Designing a minibinder against a DUF59 domain-containing protein

The target is a DUF59 domain-containing protein from the Terrabacteria group.

Target sequence: MSDQERIKEEVTEALKAVDDPELGIDIINLGLVYEIGVAESGDVHIEYSLTTMGCPIGPMIEEQMRSVLAPIEGIGEITAELVFSPSWTPEKMTPLAKSALGFV

Starting binder: SSAARRARRRRREVYRNRLRELRAIVEENPDMSEAEMDALADYAYEAVRAENPDFSESALEIFRALLRYLVREVRRRRRAAQ

Computed backbone of the complex, before any changes:
Amino acid sequence: MSDQERIKEEVTEALKAVDDPELGIDIINLGLVYEIGVAESGDVHIEYSLTTMGCPIGPMIEEQMRSVLAPIEGIGEITAELVFSPSWTPEKMTPLAKSALGFV
Amino acid sequence: SSAARRARRRRREVYRNRLRELRAIVEENPDMSEAEMDALADYAYEAVRAENPDFSESALEIFRALLRYLVREVRRRRRAAQ
Repeated sequence: MSDQERIKEEVTEALKAVDDPELGIDIINLGLVYEIGVAESGDVHIEYSLTTMGCPIGPMIEEQMRSVLAPIEGIGEITAELVFSPSWTPEKMTPLAKSALGFV
Repeated sequence: SSAARRARRRRREVYRNRLRELRAIVEENPDMSEAEMDALADYAYEAVRAENPDFSESALEIFRALLRYLVREVRRRRRAAQ
């Protein structure tokens, strides 16, 4: 397993500690993390969204991401980009998140 | 904070209860039309909005999306069963 693959796996797991402020379900299980890119340098770029466009909490979510990612061995510069295309929909949720909301 | 955590848990519980109720009604009424399912979902949305004046527009918009997704999943399942 390359360092980039290891870092990507560890980033994905660590982001499960970052919760959506409206539902309190983590951003991985809600399907809010659209892309995780890891460079050879260990620099990480994250594309993410929010459940609604009217939520002004992007900077707070990004700070939480940096906090949970900082301990990862070999990680470099962390950047995060809030996007609204494609729009988030409940279809992006994992089965765990759907169960928490009563769909199963 | 514990207050924020309690508020999020309460919203989840409100949504979970209403989604379960909607699913049960729709599943017990297989002849319900798509328009009737949409109307029932709209009624559920309005009930939650009226009962929970403290919910933000953002929180209510999430609930509307969850209701629409539920109705679409029921339609998909009914088509697959035909």

Every structure and binding outcome here is a computed prediction, with nothing measured at the bench.

Binder S56, in a loop, just grazes target E22, while L70 on helix 3 rests against target F103. Are S56E and L70Y together expected to increase affinity? No; a decrease is expected, and the starting design remains the current lead. The tyrosine still meets F103, but the glutamate finds no steady partner. Repulsion from E22 or crowding by the larger ring could be responsible.

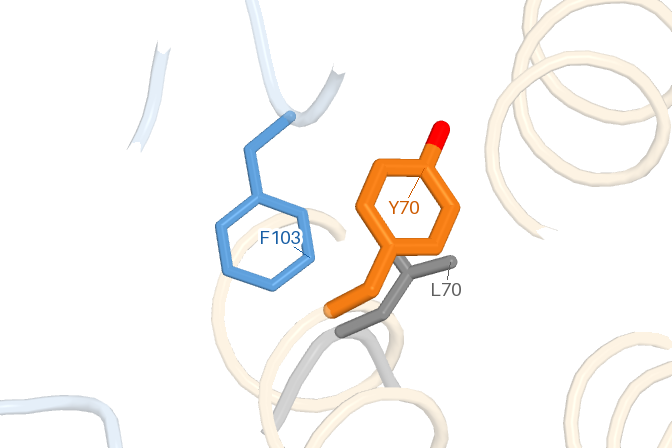
Binder L70Y beside target F103, with the old side chain gray, the new one orange and target residues blue. The close-ups each come from a single predicted structure, whose polar contacts are dashed; the description keeps to bonds found in a majority of the models.

Binder Y69 on helix 3 touches target P90, E91, K98 and F103, and hydrogen-bonds to K98. Can the Y69A variant out-bind the current lead? Yes, it is predicted to, and Y69A is carried forward. Alanine retains only P90 and F103, and helix 1 also sheds some contacts. The contacts do not explain the gain, though the tyrosine may have been too bulky to sit comfortably.

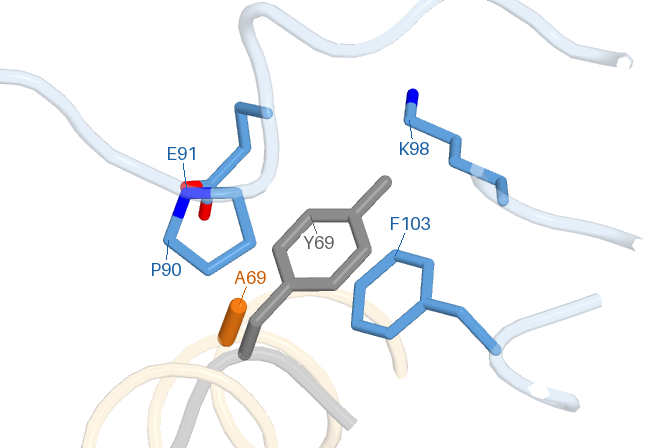
Binder Y69A with target P90, E91, K98 and F103.

Binder Y15 on helix 1 lies against target L23, and E61 on helix 3 against target T52. What is the net effect on binding of Y15M with E61D? None is predicted, so the current lead stands. Methionine reaches target L101 as well as L23, and aspartate keeps T52. Each replacement probably preserves enough of the old chemistry, one hydrophobic and the other acidic.

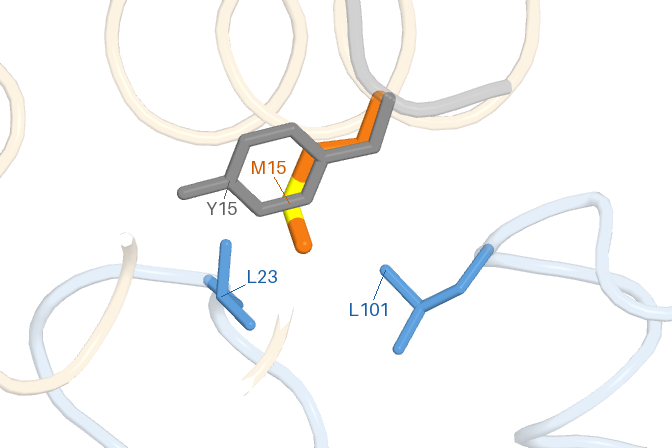
Binder Y15M with target L23 and L101.

On binder helix 1, R16 leans on target L101 and G102, while R20 skims G102. Should the pair R16L and R20S be avoided? Yes, predicted binding drops sharply. The binder can no longer be placed reliably on the target, so there are no new contacts to interpret. Long polar side chains may suit the backbone exposed where this target helix ends.

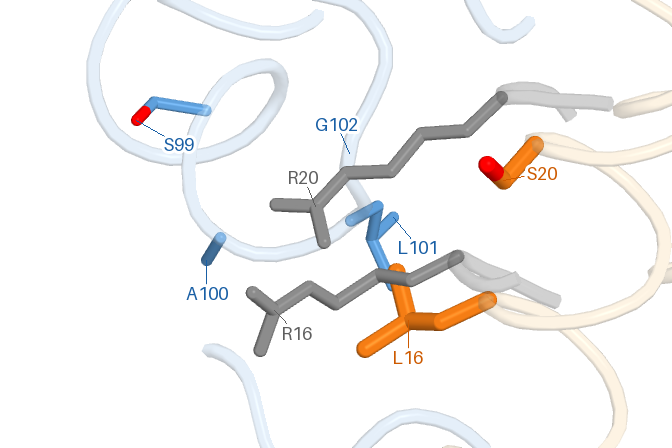
Binder R16L and R20S with target S99, A100, L101 and G102.

Binder L19 on helix 1 makes only glancing contact with target L101 and G102. Would you keep the L19V variant or drop it? Either way; modelled binding doesn't shift, and the current lead retains leucine. Valine settles against target G102 and F103, and binder R20 now meets G102. Either hydrophobic side chain seems adequate here.

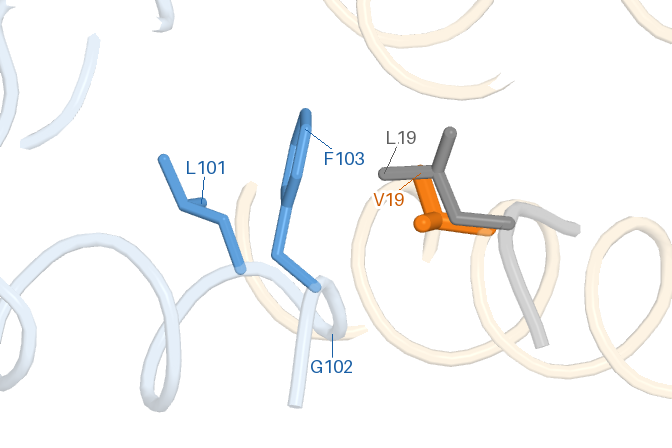
Binder L19V with target L101, G102 and F103.

On binder helix 3, I62 nestles among target E22, L23 and T51, and E61 touches target T52. Is E61D with I62T something I'd regret ordering? Probably; computed binding gets much worse. Threonine hydrogen-bonds to T51 but leaves E22, aspartate scarcely reaches T52, and binder R11 loses its salt bridge to E22. E61D was tolerated alongside Y15M, which hints, without isolating the cause, that position 62 needs its hydrophobic bulk.

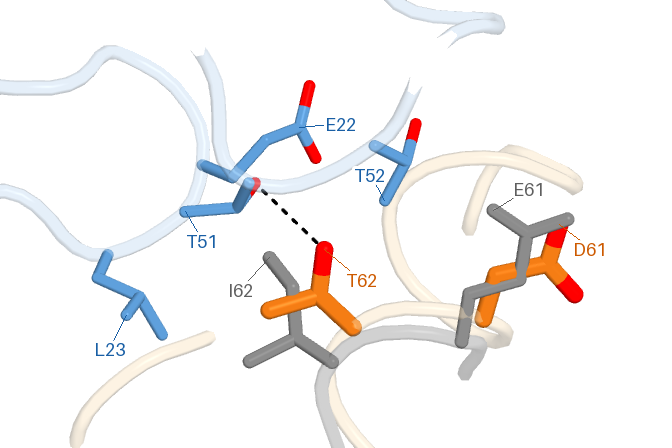
Binder I62T and E61D with target E22, L23, T51 and T52.

Binder R12 on helix 1 hydrogen-bonds to the backbone of target L23 and lies along target I25 and L101, while binder E61 meets target T52. Are R12A and E61K expected to increase affinity? No; a large decrease is expected. Alanine touches L23 without the hydrogen bond, lysine has no steady contact, and binder R8 lets go of target E22 and L23. A looser hold on this target loop is a plausible cause, though either replacement could contribute.

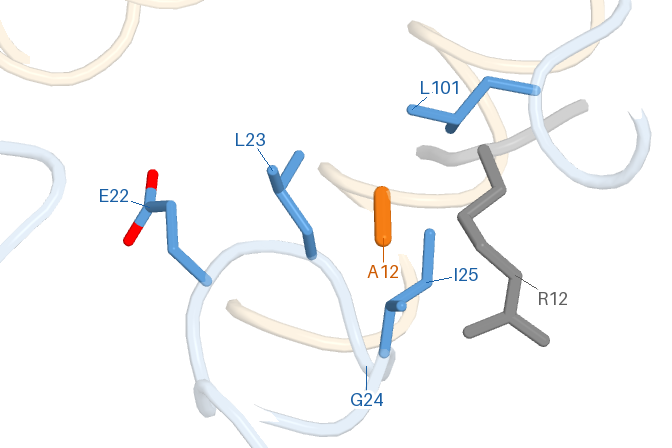
Binder R12A with target L23, I25 and L101.

Early in binder helix 1, R8 covers target P21, E22 and L23, while R11 forms a salt bridge with E22 and hydrogen-bonds to its backbone. Can a variant with R8K and R11A out-bind the current lead? No, it is predicted to fall far short. Lysine keeps P21 and L23, alanine only brushes L23, and both positions lose E22, as does binder I62. The acidic loop probably misses its arginine partners.

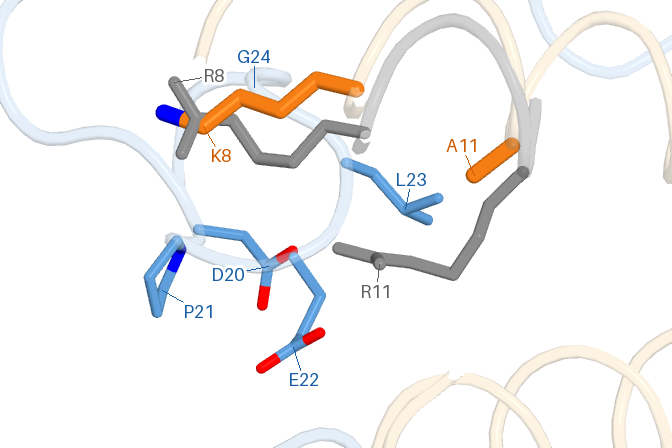
Binder R8K and R11A with target P21, E22 and L23.

Binder R12 holds the backbone of target L23 and touches target I25 and L101; a helical turn away, R16 meets target L101 and G102. What is the net effect of R12Y with R16M? A large net loss in predicted binding. No trustworthy bound arrangement emerges. Both replacements remove positive charge and hydrogen-bond donors, which may matter, but their effects cannot be separated.

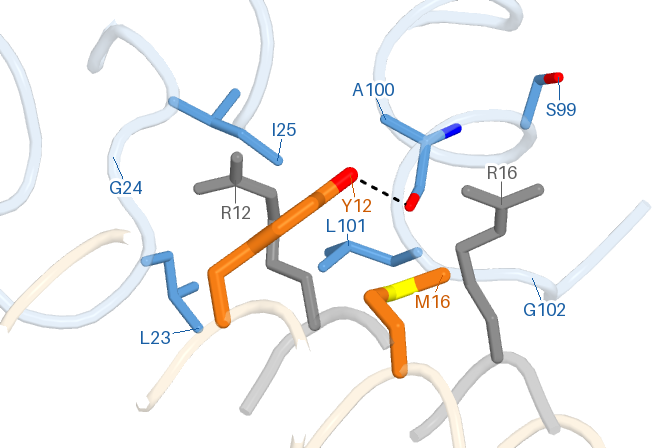
Binder R12Y and R16M with target L23, I25, L101 and G102.

On binder helix 3, S58 touches target E22 and hydrogen-bonds to target T52, while L66 sits against target P90 and L101. Should S58Y with L66V be avoided? Yes, modelled binding drops. Tyrosine spreads across target D20, L50, T51, C55 and I57, with a backbone hydrogen bond to T51, and valine trades L101 for target F103. The ring may push the helix out of its preferred seat, or valine may fill its space less well.

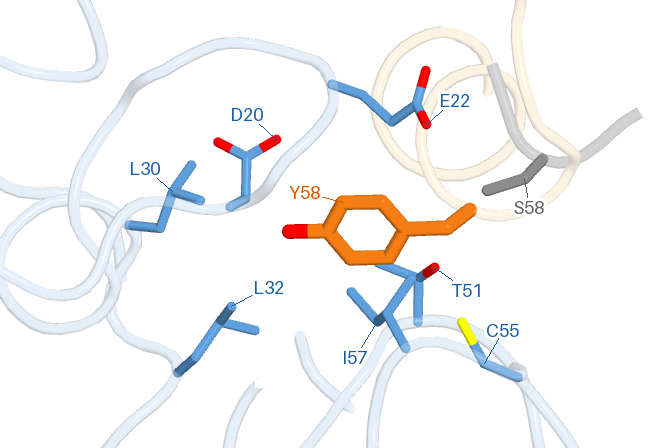
Binder S58Y with target D20, E22, T51, C55 and I57.

Also on helix 3, binder E61 rests on target T52, and binder R72 forms a salt bridge with target E91. Would you keep a variant with E61L and R72K, or drop it? Drop it; predicted binding suffers. Leucine hardly reaches T52, and lysine makes no lasting contact despite keeping the charge. Arginine's longer reach may matter for E91, although the change at position 61 could share the blame.

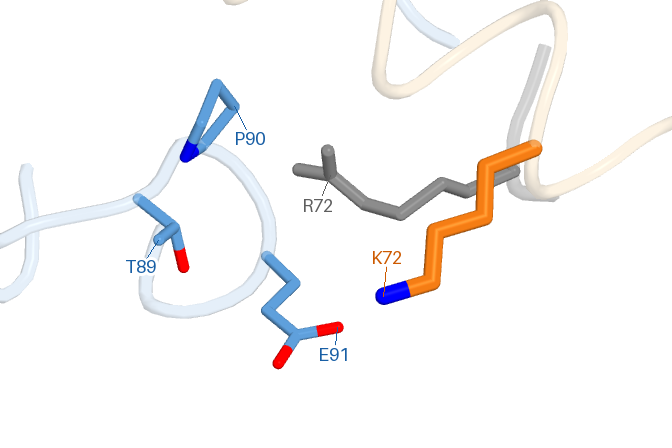
Binder R72K with target T89, P90 and E91.

Binder R8 spans target P21, E22 and L23, whereas A59 on helix 3 only grazes E22. Would I regret ordering R8K with A59M? Probably; computed binding gets worse. Lysine holds only P21, methionine gains nothing, and binder R11 loses its salt bridge to E22. Arginine's broad, flat tip may suit this loop better than lysine's, but R8K has not been tested alone.

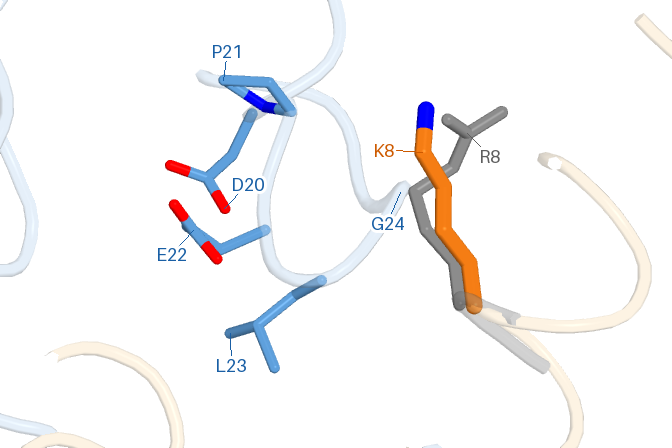
Binder R8K with target P21, E22 and L23.

Binder A65 on helix 3 touches target P90, and binder L19 skims target L101 and G102. Are L19V and A65M expected to increase affinity? Yes, an increase is expected, and both join Y69A in the current lead. Valine again meets target G102 and F103, while methionine adds target W88 to its contact with P90. Since L19V alone was neutral, the gain probably comes from laying methionine's flexible, hydrophobic chain against the tryptophan.

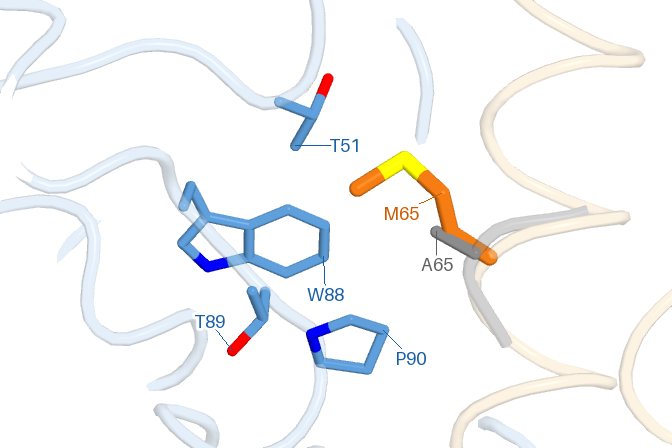
Binder A65M with target T51, W88, T89 and P90.

In this lead, binder Y15 rests on target L23, and binder R16 on target A100 and L101. Can a variant with Y15S and R16W out-bind it? No, the prediction puts it far behind. Serine loses touch with the target, while tryptophan contacts target L23, I25 and L101 and hydrogen-bonds to the L23 backbone. The binder shifts, and its R8 and R11 lose contacts around target P21 and E22. Moving the bulk from one position to the next may unseat helix 1.

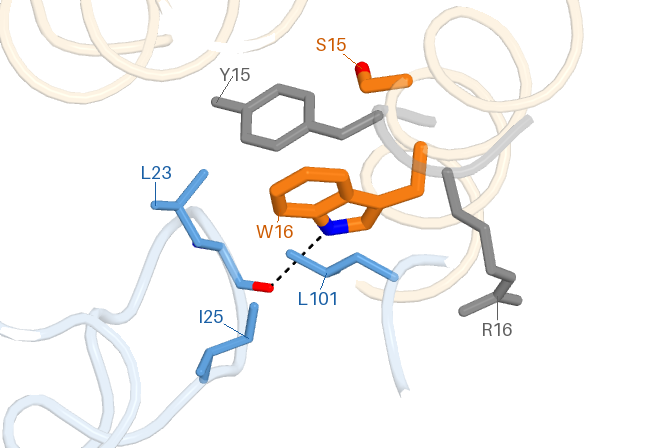
Binder R16W and Y15S with target L23, I25 and L101, the old binder laid onto the new pose.

Binder I62 now sits among target E22, L23, T51 and T52. What is the net effect on binding of I62R? A large net loss is predicted. Arginine gains a salt bridge to target D20 and a hydrogen bond to T51 but gives up L23 and T52, and binder M65 comes away from target P90. As with threonine, new polar bonds seem a poor substitute for isoleucine's compact hydrophobic fit.

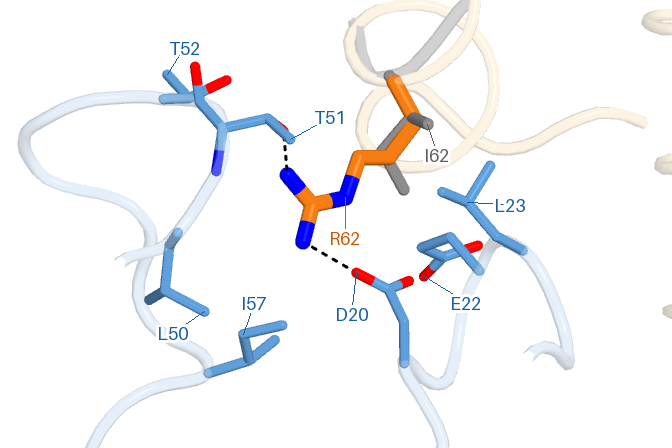
Binder I62R with target D20, E22, L23, T51 and T52, the old binder laid onto the new pose.

Neither binder E28 on helix 1 nor R77 on helix 3 has a steady target contact. Should E28A with R77E be avoided? No, the pair boosts predicted binding, and both enter the current lead. The new residues also stay clear of the target, so contacts offer no explanation. An effect on the binder's own helices or charge distribution is possible.

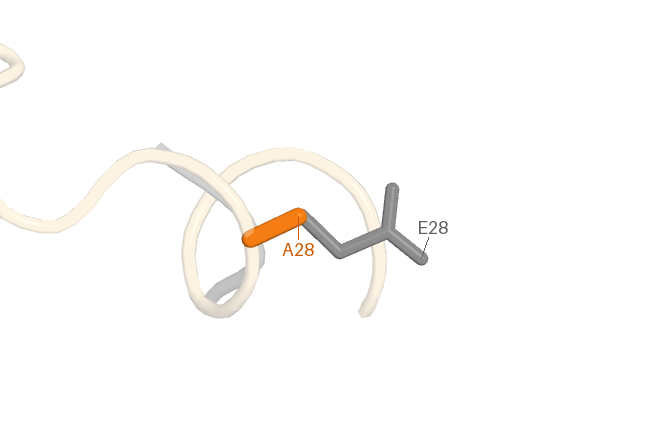
Binder E28A, with no target residue close enough to draw.

Binder R12 hydrogen-bonds to the backbone of target L23 and touches target I25, while binder S58 now only brushes target E22 and T52. Would you keep a variant with R12L and S58H, or drop it? Drop it; modelled binding suffers badly. Leucine meets target L23 and L101 without the hydrogen bond. Histidine bonds to target D20 and T51 and reaches target E22, C55 and I57, while binder V19 loses target F103. The missing arginine, the added ring or both could be at fault.

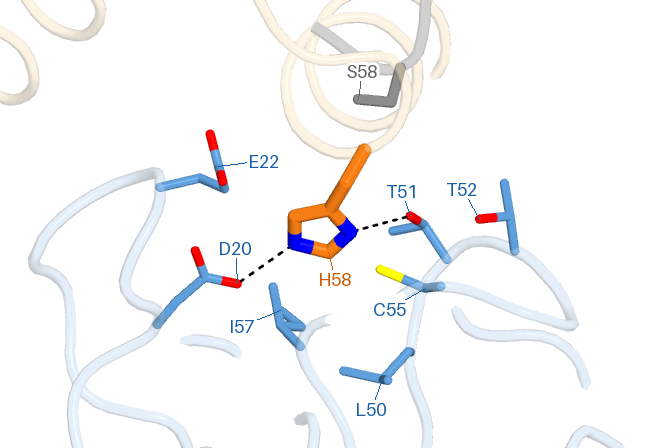
Binder S58H with target D20, E22, T51, C55 and I57.

Take binder S58 by itself, with its light touch on target E22 and T52. Is S58H alone something I'd regret ordering? Probably; predicted binding gets much worse even with binder R12 intact. Histidine again hydrogen-bonds to target D20 and T51, but binder I62 loses E22 and T52, and binder V19 loses target F103. A ring here seems to disturb packing elsewhere, which also fits the tyrosine variant.

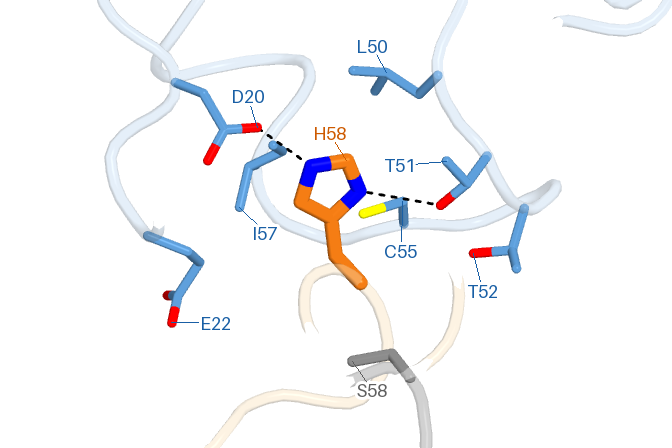
Binder S58H with target D20, E22, T51, T52, C55 and I57.

The best design carries L19V, E28A, A65M, Y69A and R77E. It is predicted to bind far better than the starting design, and its interface is modelled with confidence.

Final binder: SSAARRARRRRREVYRNRVRELRAIVEANPDMSEAEMDALADYAYEAVRAENPDFSESALEIFRMLLRALVREVRRERRAAQ

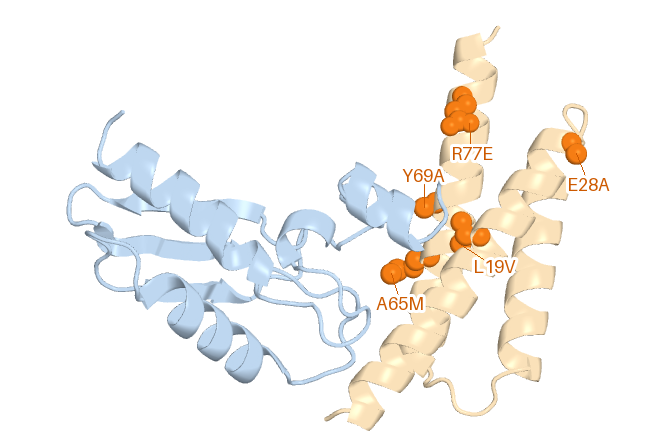
The final complex, with the target pale blue, the binder pale orange and side chains changed from the start as orange spheres.

So what does this target want? On binder helix 1, the predictions favor arginines at 8, 11 and 12 to hold the target loop from P21 to I25, partly through its backbone, and at 16 and 23 to meet the target stretch from A100 to F103. Position 15 suits a sizeable hydrophobic side chain against target L23, and 19 accepts leucine or valine. Most of this evidence comes from paired replacements, and binder R23 is untested.

On helix 3, they favor a small serine at 58, isoleucine at 62 between target L23 and T51, methionine at 65 against target W88, and alanine at 69 beside target P90 and F103. Leucines at 66 and 70 complete that hydrophobic face, E61 rests on target T52, and arginines at 72 and 76 pair with target E91.

The predictions discourage rings at 58, polar side chains at 62 and removing the interface arginines, even for lysine. They also warn against judging a replacement by the contacts it adds: histidine at 58 gains hydrogen bonds and fares much worse, while alanine at 69 gives one up and fares better.